The starting design was a nanobody set against a DUF7742 domain-containing protein from Rhodobacterales, across a patch of helices and loops. Every structure and outcome described here was predicted by computation, and none was checked by experiment.

Target sequence: MRPVQLADLEIAARVVAAQPAPARRAMVKLLCDQADMADIYRLGCGLAHPKFGTGTLMSAAMKHPQPVKPATSEPAFLTSLALLCAHLGGITPVDM

Starting nanobody, numbered sequentially along its chain: EVQLVESGGGLVQAGGSLRLSCVASGIKLYNSFSAWYRQPPGNERDWVATIYGDDIFYADSVKGRFTVSRDNAKNTLYLQMNSLEPEDTATYYCWDFFEAIWGQGTLVTVSS

This is the structural model for those sequences.
């Protein structure tokens, strides 16, 4: 995927936090994989991926259902942000 | 091409039941990461339920009334809706996380 910026993390963490807690790790991996596929696609043909965006984490996350209401709790957002950062840093989270 | 097609919507009286279907083509729904959403008239699209593997999660407003199930042989996700209320009136959508696609929706109208 293209370099991750703070705005990418905020948008992706909201999408991840909207998922039930047991599905959040899978959602983190999925968003990152979709951003990677879109980046490879863009590098190969110069176009945005029709499903997964432009190769940024934000553009992949924006393809998913956005929360209808603000995030229901700050802990859910913070936990989701931590899962994203751990995944991107290659760190296995302890007790997350 | 991957497609999701919802069906089973219609008009029902309050207290009634309906079963919605989401038929997938181009993908297999076993090990699915999928969801039901609904859009009430003039409102935002709301989360109803998520299926992830064998686990199913529900919005508080539908718990105990709605049940999600999957038939792998028919490649179909179901939403059984019981004890329907006028507030359940919406267009119901199937969503697949892996393919990032929506179905076309099916309209459910609950009359008082």
């Amino acid at each position: 995927m293209r370099p991750v910026q703070l705005a990418d993390l905020e948008i992706a963490a909201r999408v991840v936090a909207a998922q039930p807690a047991p599905a959040r790790r899978a959602m983190v991996k999925l968003l990152c994989d979709q951003a990677d596929m879109a980046d490879i696609y863009r590098l190969g043909c110069g176009l945005a991926h029709p499903k997964f965006g432009t190769g940024t984490l934000m553009s992949a996350a924006m393809k998913h259902p956005q929360p209808v209401k603000p995030a229901t709790s700050e802990p859910a957002f913070l936990t989701s942000l931590a899962l994203l950062c751990a995944h991107l840093g290659g760190i296995t989270p302890v007790d997350m | 091409e991957v497609q999701l097609v919802e069906s089973g919507g219609g008009l029902v009286q309050a207290g009634g039941s309906l079963r919605l279907s989401c038929v997938a083509s181009g993908i297999k729904l076993y090990n699915s990461f999928s969801a039901w959403y609904r859009q009430p008239p003039g409102n935002e699209r709301d989360w109803v339920a998520t299926i992830y593997g064998d686990d199913i999660f529900y919005a508080d407003s539908v718990k105990g009334r709605f049940t999600v199930s999957r038939d792998n042989a028919k490649n179909t996700l179901y939403l059984q809706m019981n004890s329907l209320e006028p507030e359940d009136t919406a267009t119901y959508y199937c969503w697949d996380f892996f393919e990032a696609i929506w179905g076309q929706g099916t309209l459910v109208t609950v009359s008082s």

In the binder's CDR1, F33 lay against the target's helical A23, M27 and L30. In CDR2, T50, Y52 and F57 covered the target's P20, P22, A23 and A26. CDR3 brought the aromatic W95, F97 and F98, backbone hydrogen bonds to target Q34, and a salt bridge from E99 to target K51. Framework residues reached the target loop at P65 and V68.

The first mutant was F57Y/F98Y. F57 had rested on the target's P20 and P22, and F98 on its L30, with a backbone bond to Q34. Predicted affinity rose, and both edits were kept. The tyrosines made the same contacts as before. Their hydroxyls may have suited partly exposed positions, but neither edit could be credited alone.

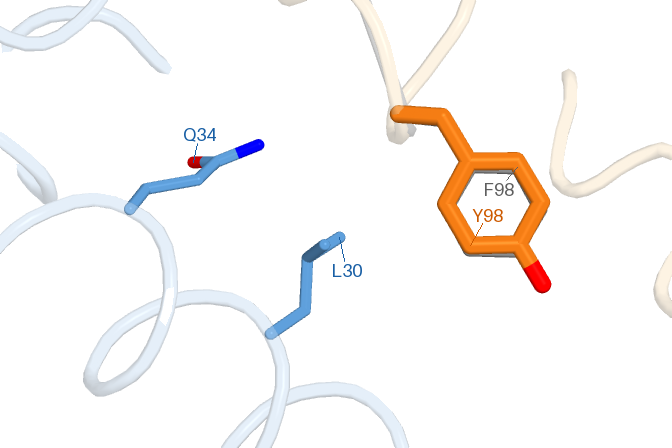
F98Y beside target L30 and Q34, with the old side chain in gray, the new one in orange and target residues in blue. Here and below, any dashes link polar atoms that lie close in one sampled model; only those that persist from model to model count as bonds in the text.

W95F shrank the CDR3 ring that leaned on the target's H64 and P65. It raised predicted affinity and joined the best design so far. F95 held both contacts, while binder Y37 gained a hydrogen bond to target Q19 and binder A100 reached target H64. The smaller ring perhaps let its neighbours settle closer.

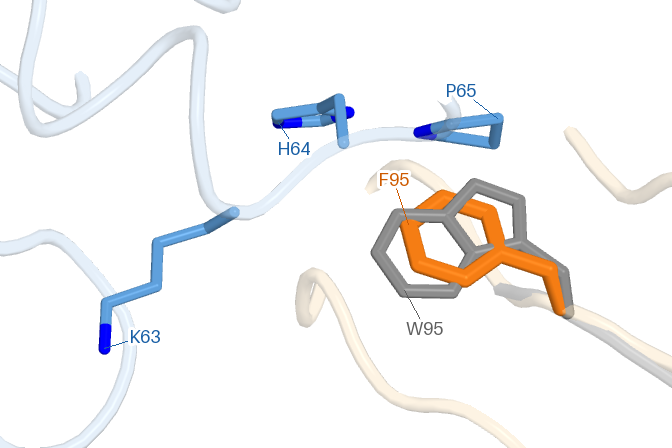
W95F next to target K63, H64 and P65.

F33Y/E99R changed the ring lying on target A23, A26, M27 and L30, along with the acid paired with target K51. Predicted affinity fell sharply, and the mutant could not be placed reliably. Arginine facing lysine was a plausible cause, as was a hydroxyl in a nonpolar patch.

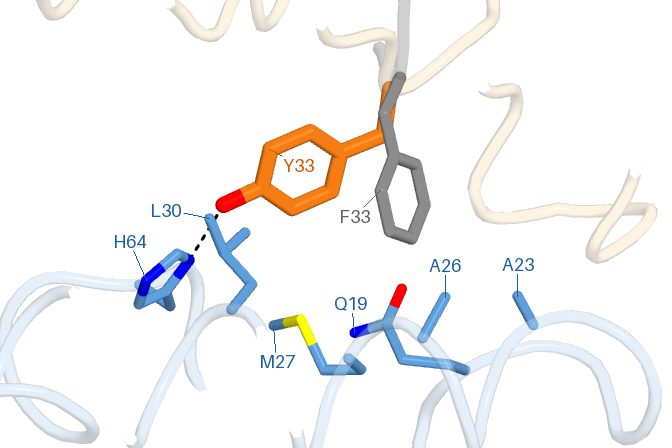
F33Y among target A23, A26, M27 and L30.

Next came Y52W/F97T. Y52 had covered the target's A23 and A26, while F97 had nestled among its Q19, M27, H64 and P65. There was a large fall in predicted affinity, with no dependable binding arrangement. Threonine probably left much of the ring's space empty, though the bulkier tryptophan could also have interfered.

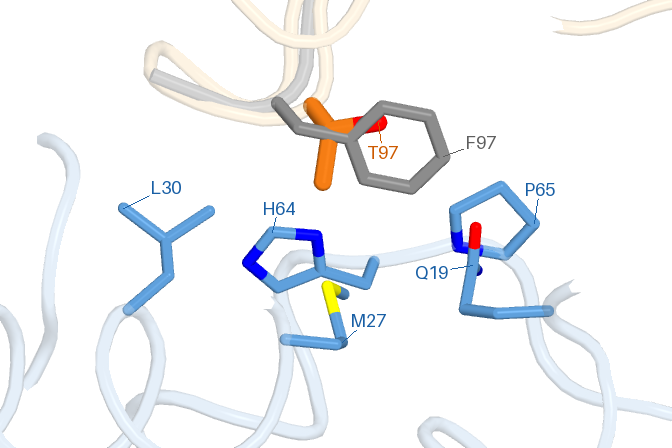
F97T with target Q19, M27, H64 and P65.

T50I replaced a CDR2 threonine that touched target P20 and, in the best design so far, hydrogen-bonded to target Q19. Modelled affinity fell steeply. Isoleucine still met P20, but Q19 lost its bonds to both this position and binder Y37. The threonine hydroxyl appeared to support a small polar network.

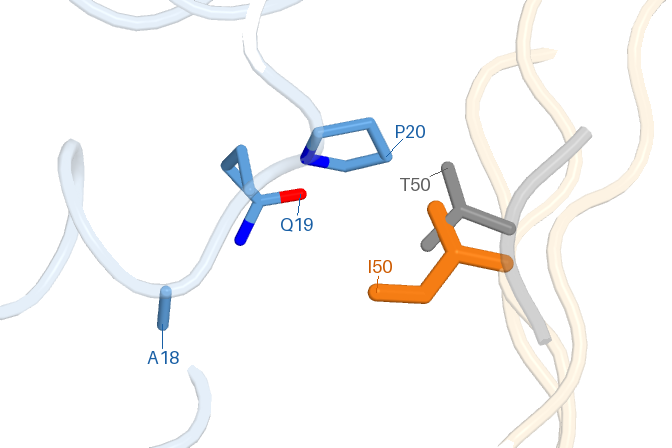
T50I near target A18, Q19 and P20.

F97L/Y98K altered adjacent CDR3 rings, the first bridging target M27 and the H64–P65 loop, the second lying on target L30. Predicted affinity dropped far below that of the best design so far, and the binder's position became uncertain. Leucine may have been a poor substitute for a broad, flat ring, but its effect could not be separated from the lysine's.

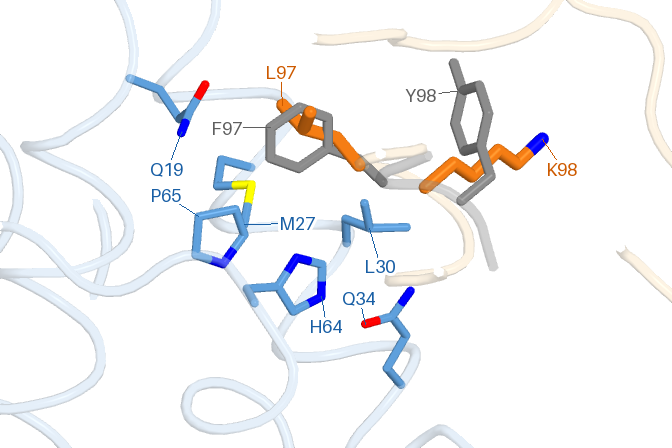
F97L/Y98K laid onto the earlier design's pose, near target M27, L30, Q34 and H64.

In F95Q/F97Y, the edits concerned two phenylalanines that shared the target's H64 and P65. The result was a steep fall in predicted affinity and no trustworthy model of the complex. Both edits added polar groups, which are costly to bury without hydrogen-bond partners, and either may have disturbed this cluster.

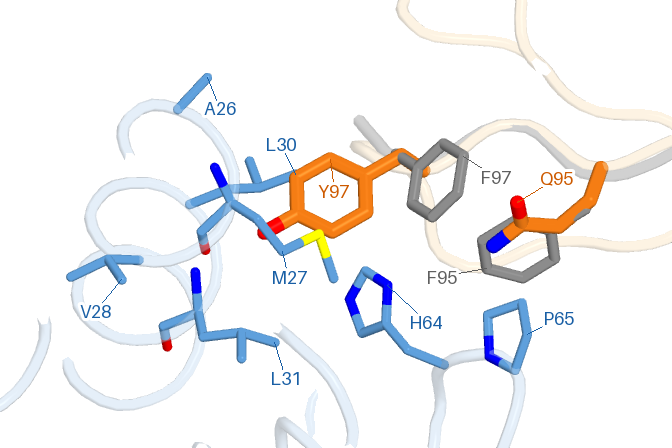
F95Q/F97Y overlaid on the earlier pose, with target M27, L30, H64 and P65.

T50M/Y98F exchanged the threonine at target Q19 and P20 and returned the ring on target L30 to phenylalanine. Computed affinity fell heavily, leaving no clear placement. Methionine could not supply threonine's hydroxyl, a likely problem given T50I, although the reversal at 98 may have contributed.

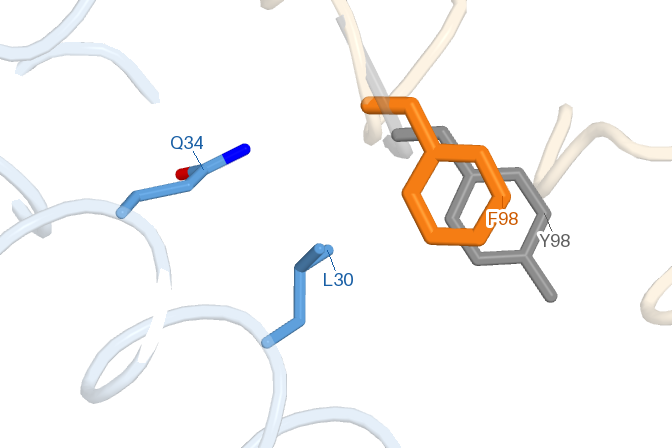
Y98F beside target L30 and Q34.

Y52L put an aliphatic side chain where the CDR2 tyrosine had met the target's A23 and A26. Predicted affinity rose, and the edit was carried forward. Leucine touched the same alanines, so the contacts alone did not explain the gain. It may have fitted their small methyl groups more comfortably than a rigid ring.

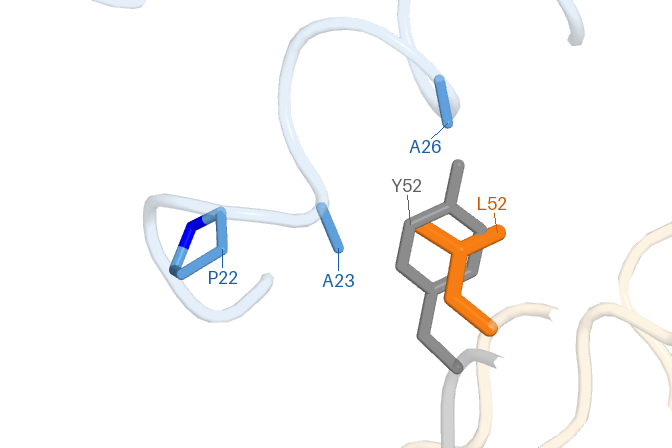
Y52L against target P22, A23 and A26.

F33Q introduced an amide in place of the CDR1 ring spanning target A23, A26, M27 and L30. Predicted affinity fell. Glutamine only grazed the target's Q19, A23 and A26. Elsewhere, binder Y37 lost its bond to Q19, and binder E44 and T50 lost their packing against target V68 and P20, respectively. A nonpolar anchor here seemed to steady the wider interface.

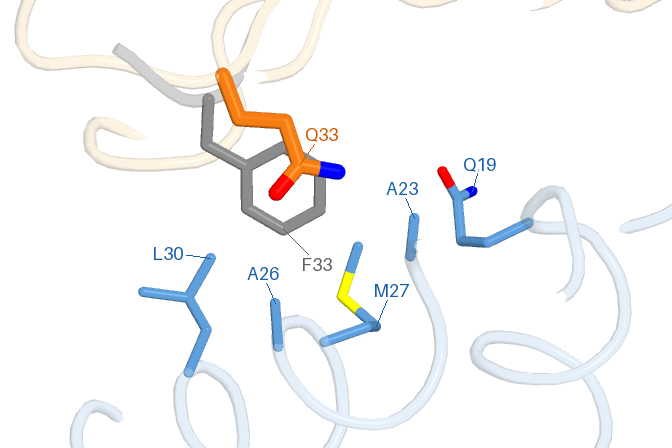
F33Q facing target Q19, A23, A26, M27 and L30.

F33M swapped the same ring, on the same helical patch, for a flexible thioether. Predicted affinity was essentially unchanged, and F33 stayed. Methionine packed only against target M27, which suggested that hydrophobic character mattered more here than the breadth of contact.

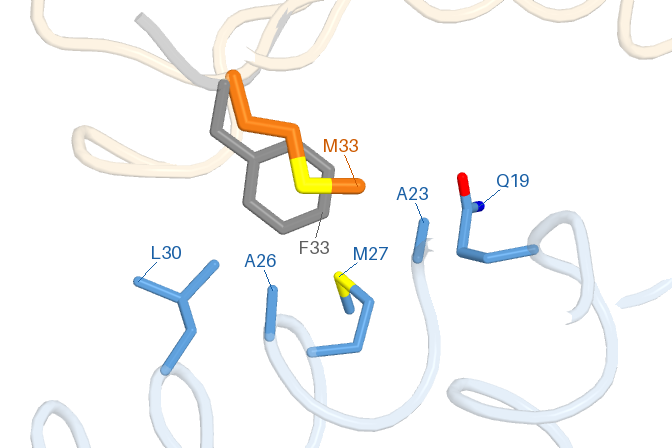
F33M alongside target A23, A26, M27 and L30.

L52V shortened the leucine resting on target A23 and A26. This lowered predicted affinity greatly. Valine scarcely reached the alanines, and binder F33 also lost its contact with A23. Being nonpolar was apparently not enough without the length to reach the helix.

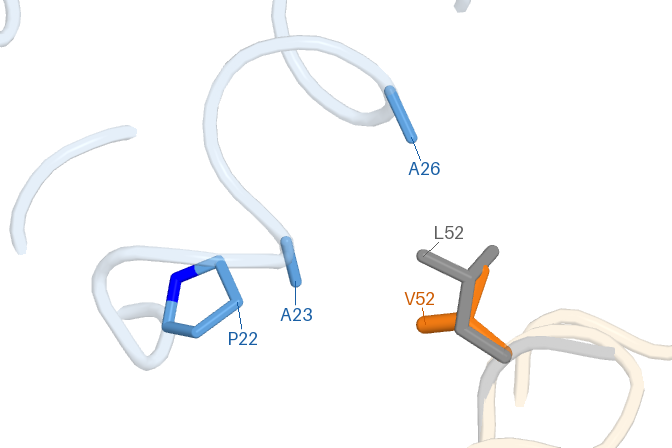
L52V opposite target P22, A23 and A26.

S34L/Y98D combined an edit at a CDR1 serine that had no lasting target contact with one at the tyrosine that met target L30 and Q34. Predicted affinity went up, making this the best design so far. Binder L34 made no steady target contact either, while D98 gave up the L30 packing and kept the backbone bond to target Q34. These contacts did not account for the rise. Leucine might have firmed up the binder internally, or aspartate might have suited an exposed edge, but neither was tried alone.

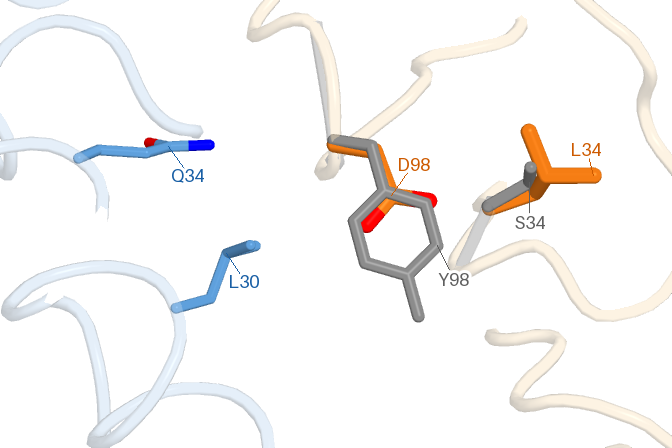
S34L/Y98D with target L30 and Q34.

F95L took the ring out of the position facing target H64 and P65. Modelled affinity fell a long way, and no convincing pose emerged. Since both tryptophan and phenylalanine had been accommodated, the histidine and proline probably favored a flat aromatic partner.

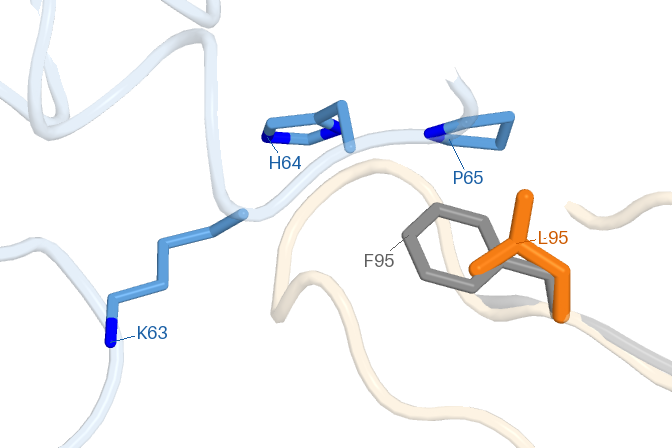
F95L superimposed on the earlier pose, beside target K63, H64 and P65.

With T50H, an imidazole replaced the hydroxyl-bearing side chain at target Q19 and P20. A large fall in predicted affinity followed, and the binding geometry was unresolved. Histidine can form hydrogen bonds, but its size and shape probably kept it from reproducing threonine's.

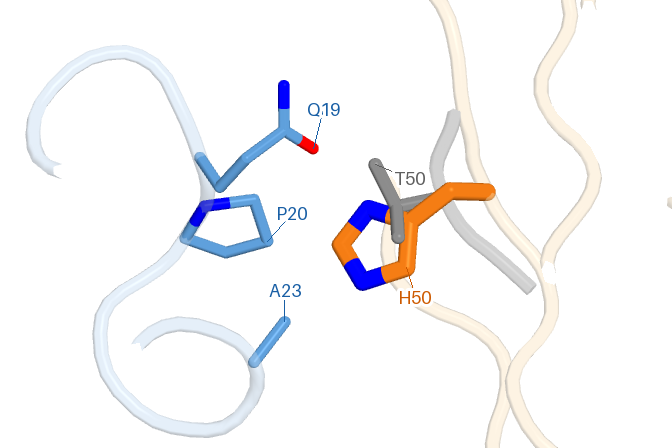
T50H laid onto the earlier pose, near target Q19, P20 and A23.

F97G/E99D removed the side chain lodged among target Q19, M27, H64 and P65 and shortened the acid paired with target K51. Predicted affinity fell sharply, with no reliable fit. Glycine likely left a cavity and loosened CDR3, while aspartate kept the charge but may have lacked the reach.

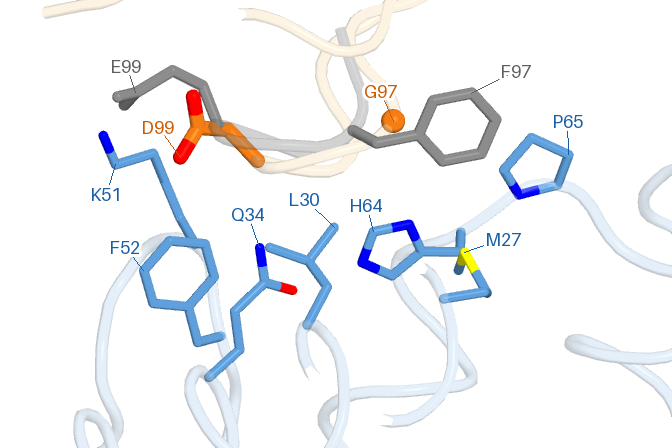
F97G/E99D on the earlier pose, with target M27, K51, H64 and P65.

T50F placed a phenyl ring where threonine had bonded to target Q19 and touched P20. Expected affinity dropped steeply, and the binder had no well-defined position. Added bulk and a missing hydroxyl were both plausible reasons.

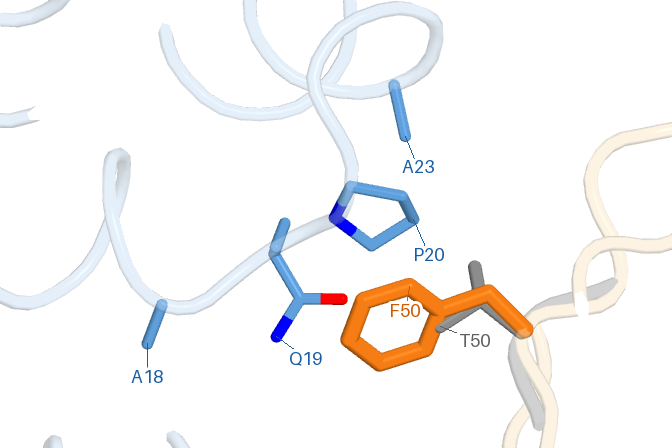
T50F overlaid on the earlier pose, by target A18, Q19, P20 and A23.

F33V/T50V put valines at the ring on the target's A23–L30 stretch and at the threonine beside its Q19 and P20. Predicted affinity fell by a wide margin, and the complex could not be modelled with confidence. Valine matches threonine's shape without its hydroxyl, so the result was consistent with a need for that group, although the shorter side chain at 33 could also have been responsible.

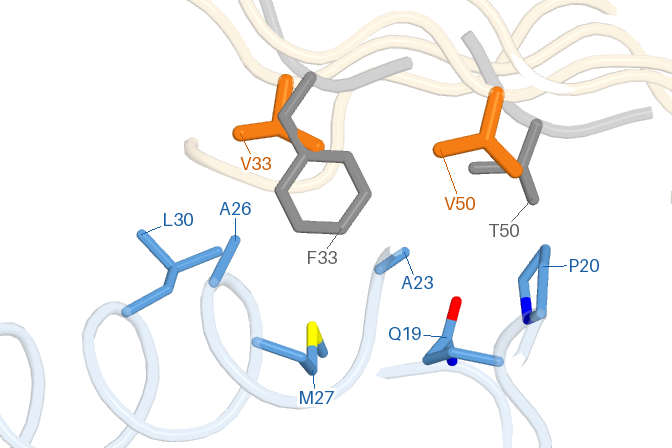
F33V/T50V with target Q19, P20, A23, M27 and L30.

Y57F/F97D took the hydroxyl off the ring on target P20 and P22 and put an acid in place of the ring between target M27 and H64. The fall in predicted affinity was large, and no credible pose was found. A charge in that largely nonpolar site seemed the likelier cause, though the two edits were not separated.

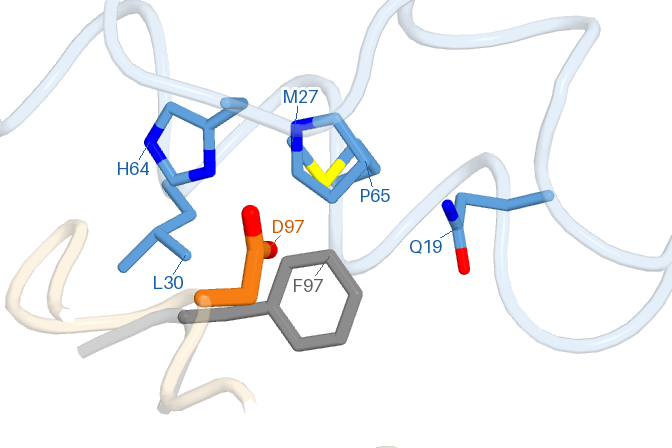
F97D laid onto the earlier pose, among target Q19, M27, L30, H64 and P65.

The best design overall carried S34L/Y52L/F57Y/W95F/F98D. Its predicted affinity was far above that of the start, and its interface was modelled with confidence.

Final sequence: EVQLVESGGGLVQAGGSLRLSCVASGIKLYNSFLAWYRQPPGNERDWVATILGDDIYYADSVKGRFTVSRDNAKNTLYLQMNSLEPEDTATYYCFDFDEAIWGQGTLVTVSS

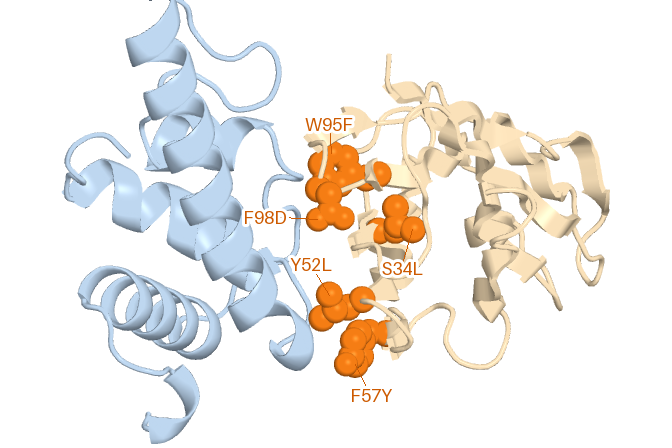
The whole final complex, with the target in pale blue, the binder in pale orange and the side chains that differ from the start as orange spheres.

Against this target, the predictions favored a hydrophobic centre with a few precisely placed polar contacts. On the binder, that meant phenylalanine at 95 against target H64 and P65, and phenylalanine at 97 linking that loop to target M27. Every mutant that replaced F97 fared much worse, though each carried a second edit. The target helix was best met by phenylalanine or methionine at binder position 33 and by leucine at 52, with an aromatic ring at 57 over target P20 and P22.

Among the polar contacts, the predictions favored threonine at 50, sharing target Q19 with binder Y37. The best design also kept E99 opposite target K51, although that residue was never changed alone. Position 98 bonded to target Q34 through its backbone and could do without a ring, at least alongside binder L34. The changes to avoid were bulky or nonpolar replacements at 50, loss of the ring at 95, a short side chain at 52, a polar one at 33 and, less certainly, replacing F97 or reversing the charge at 99.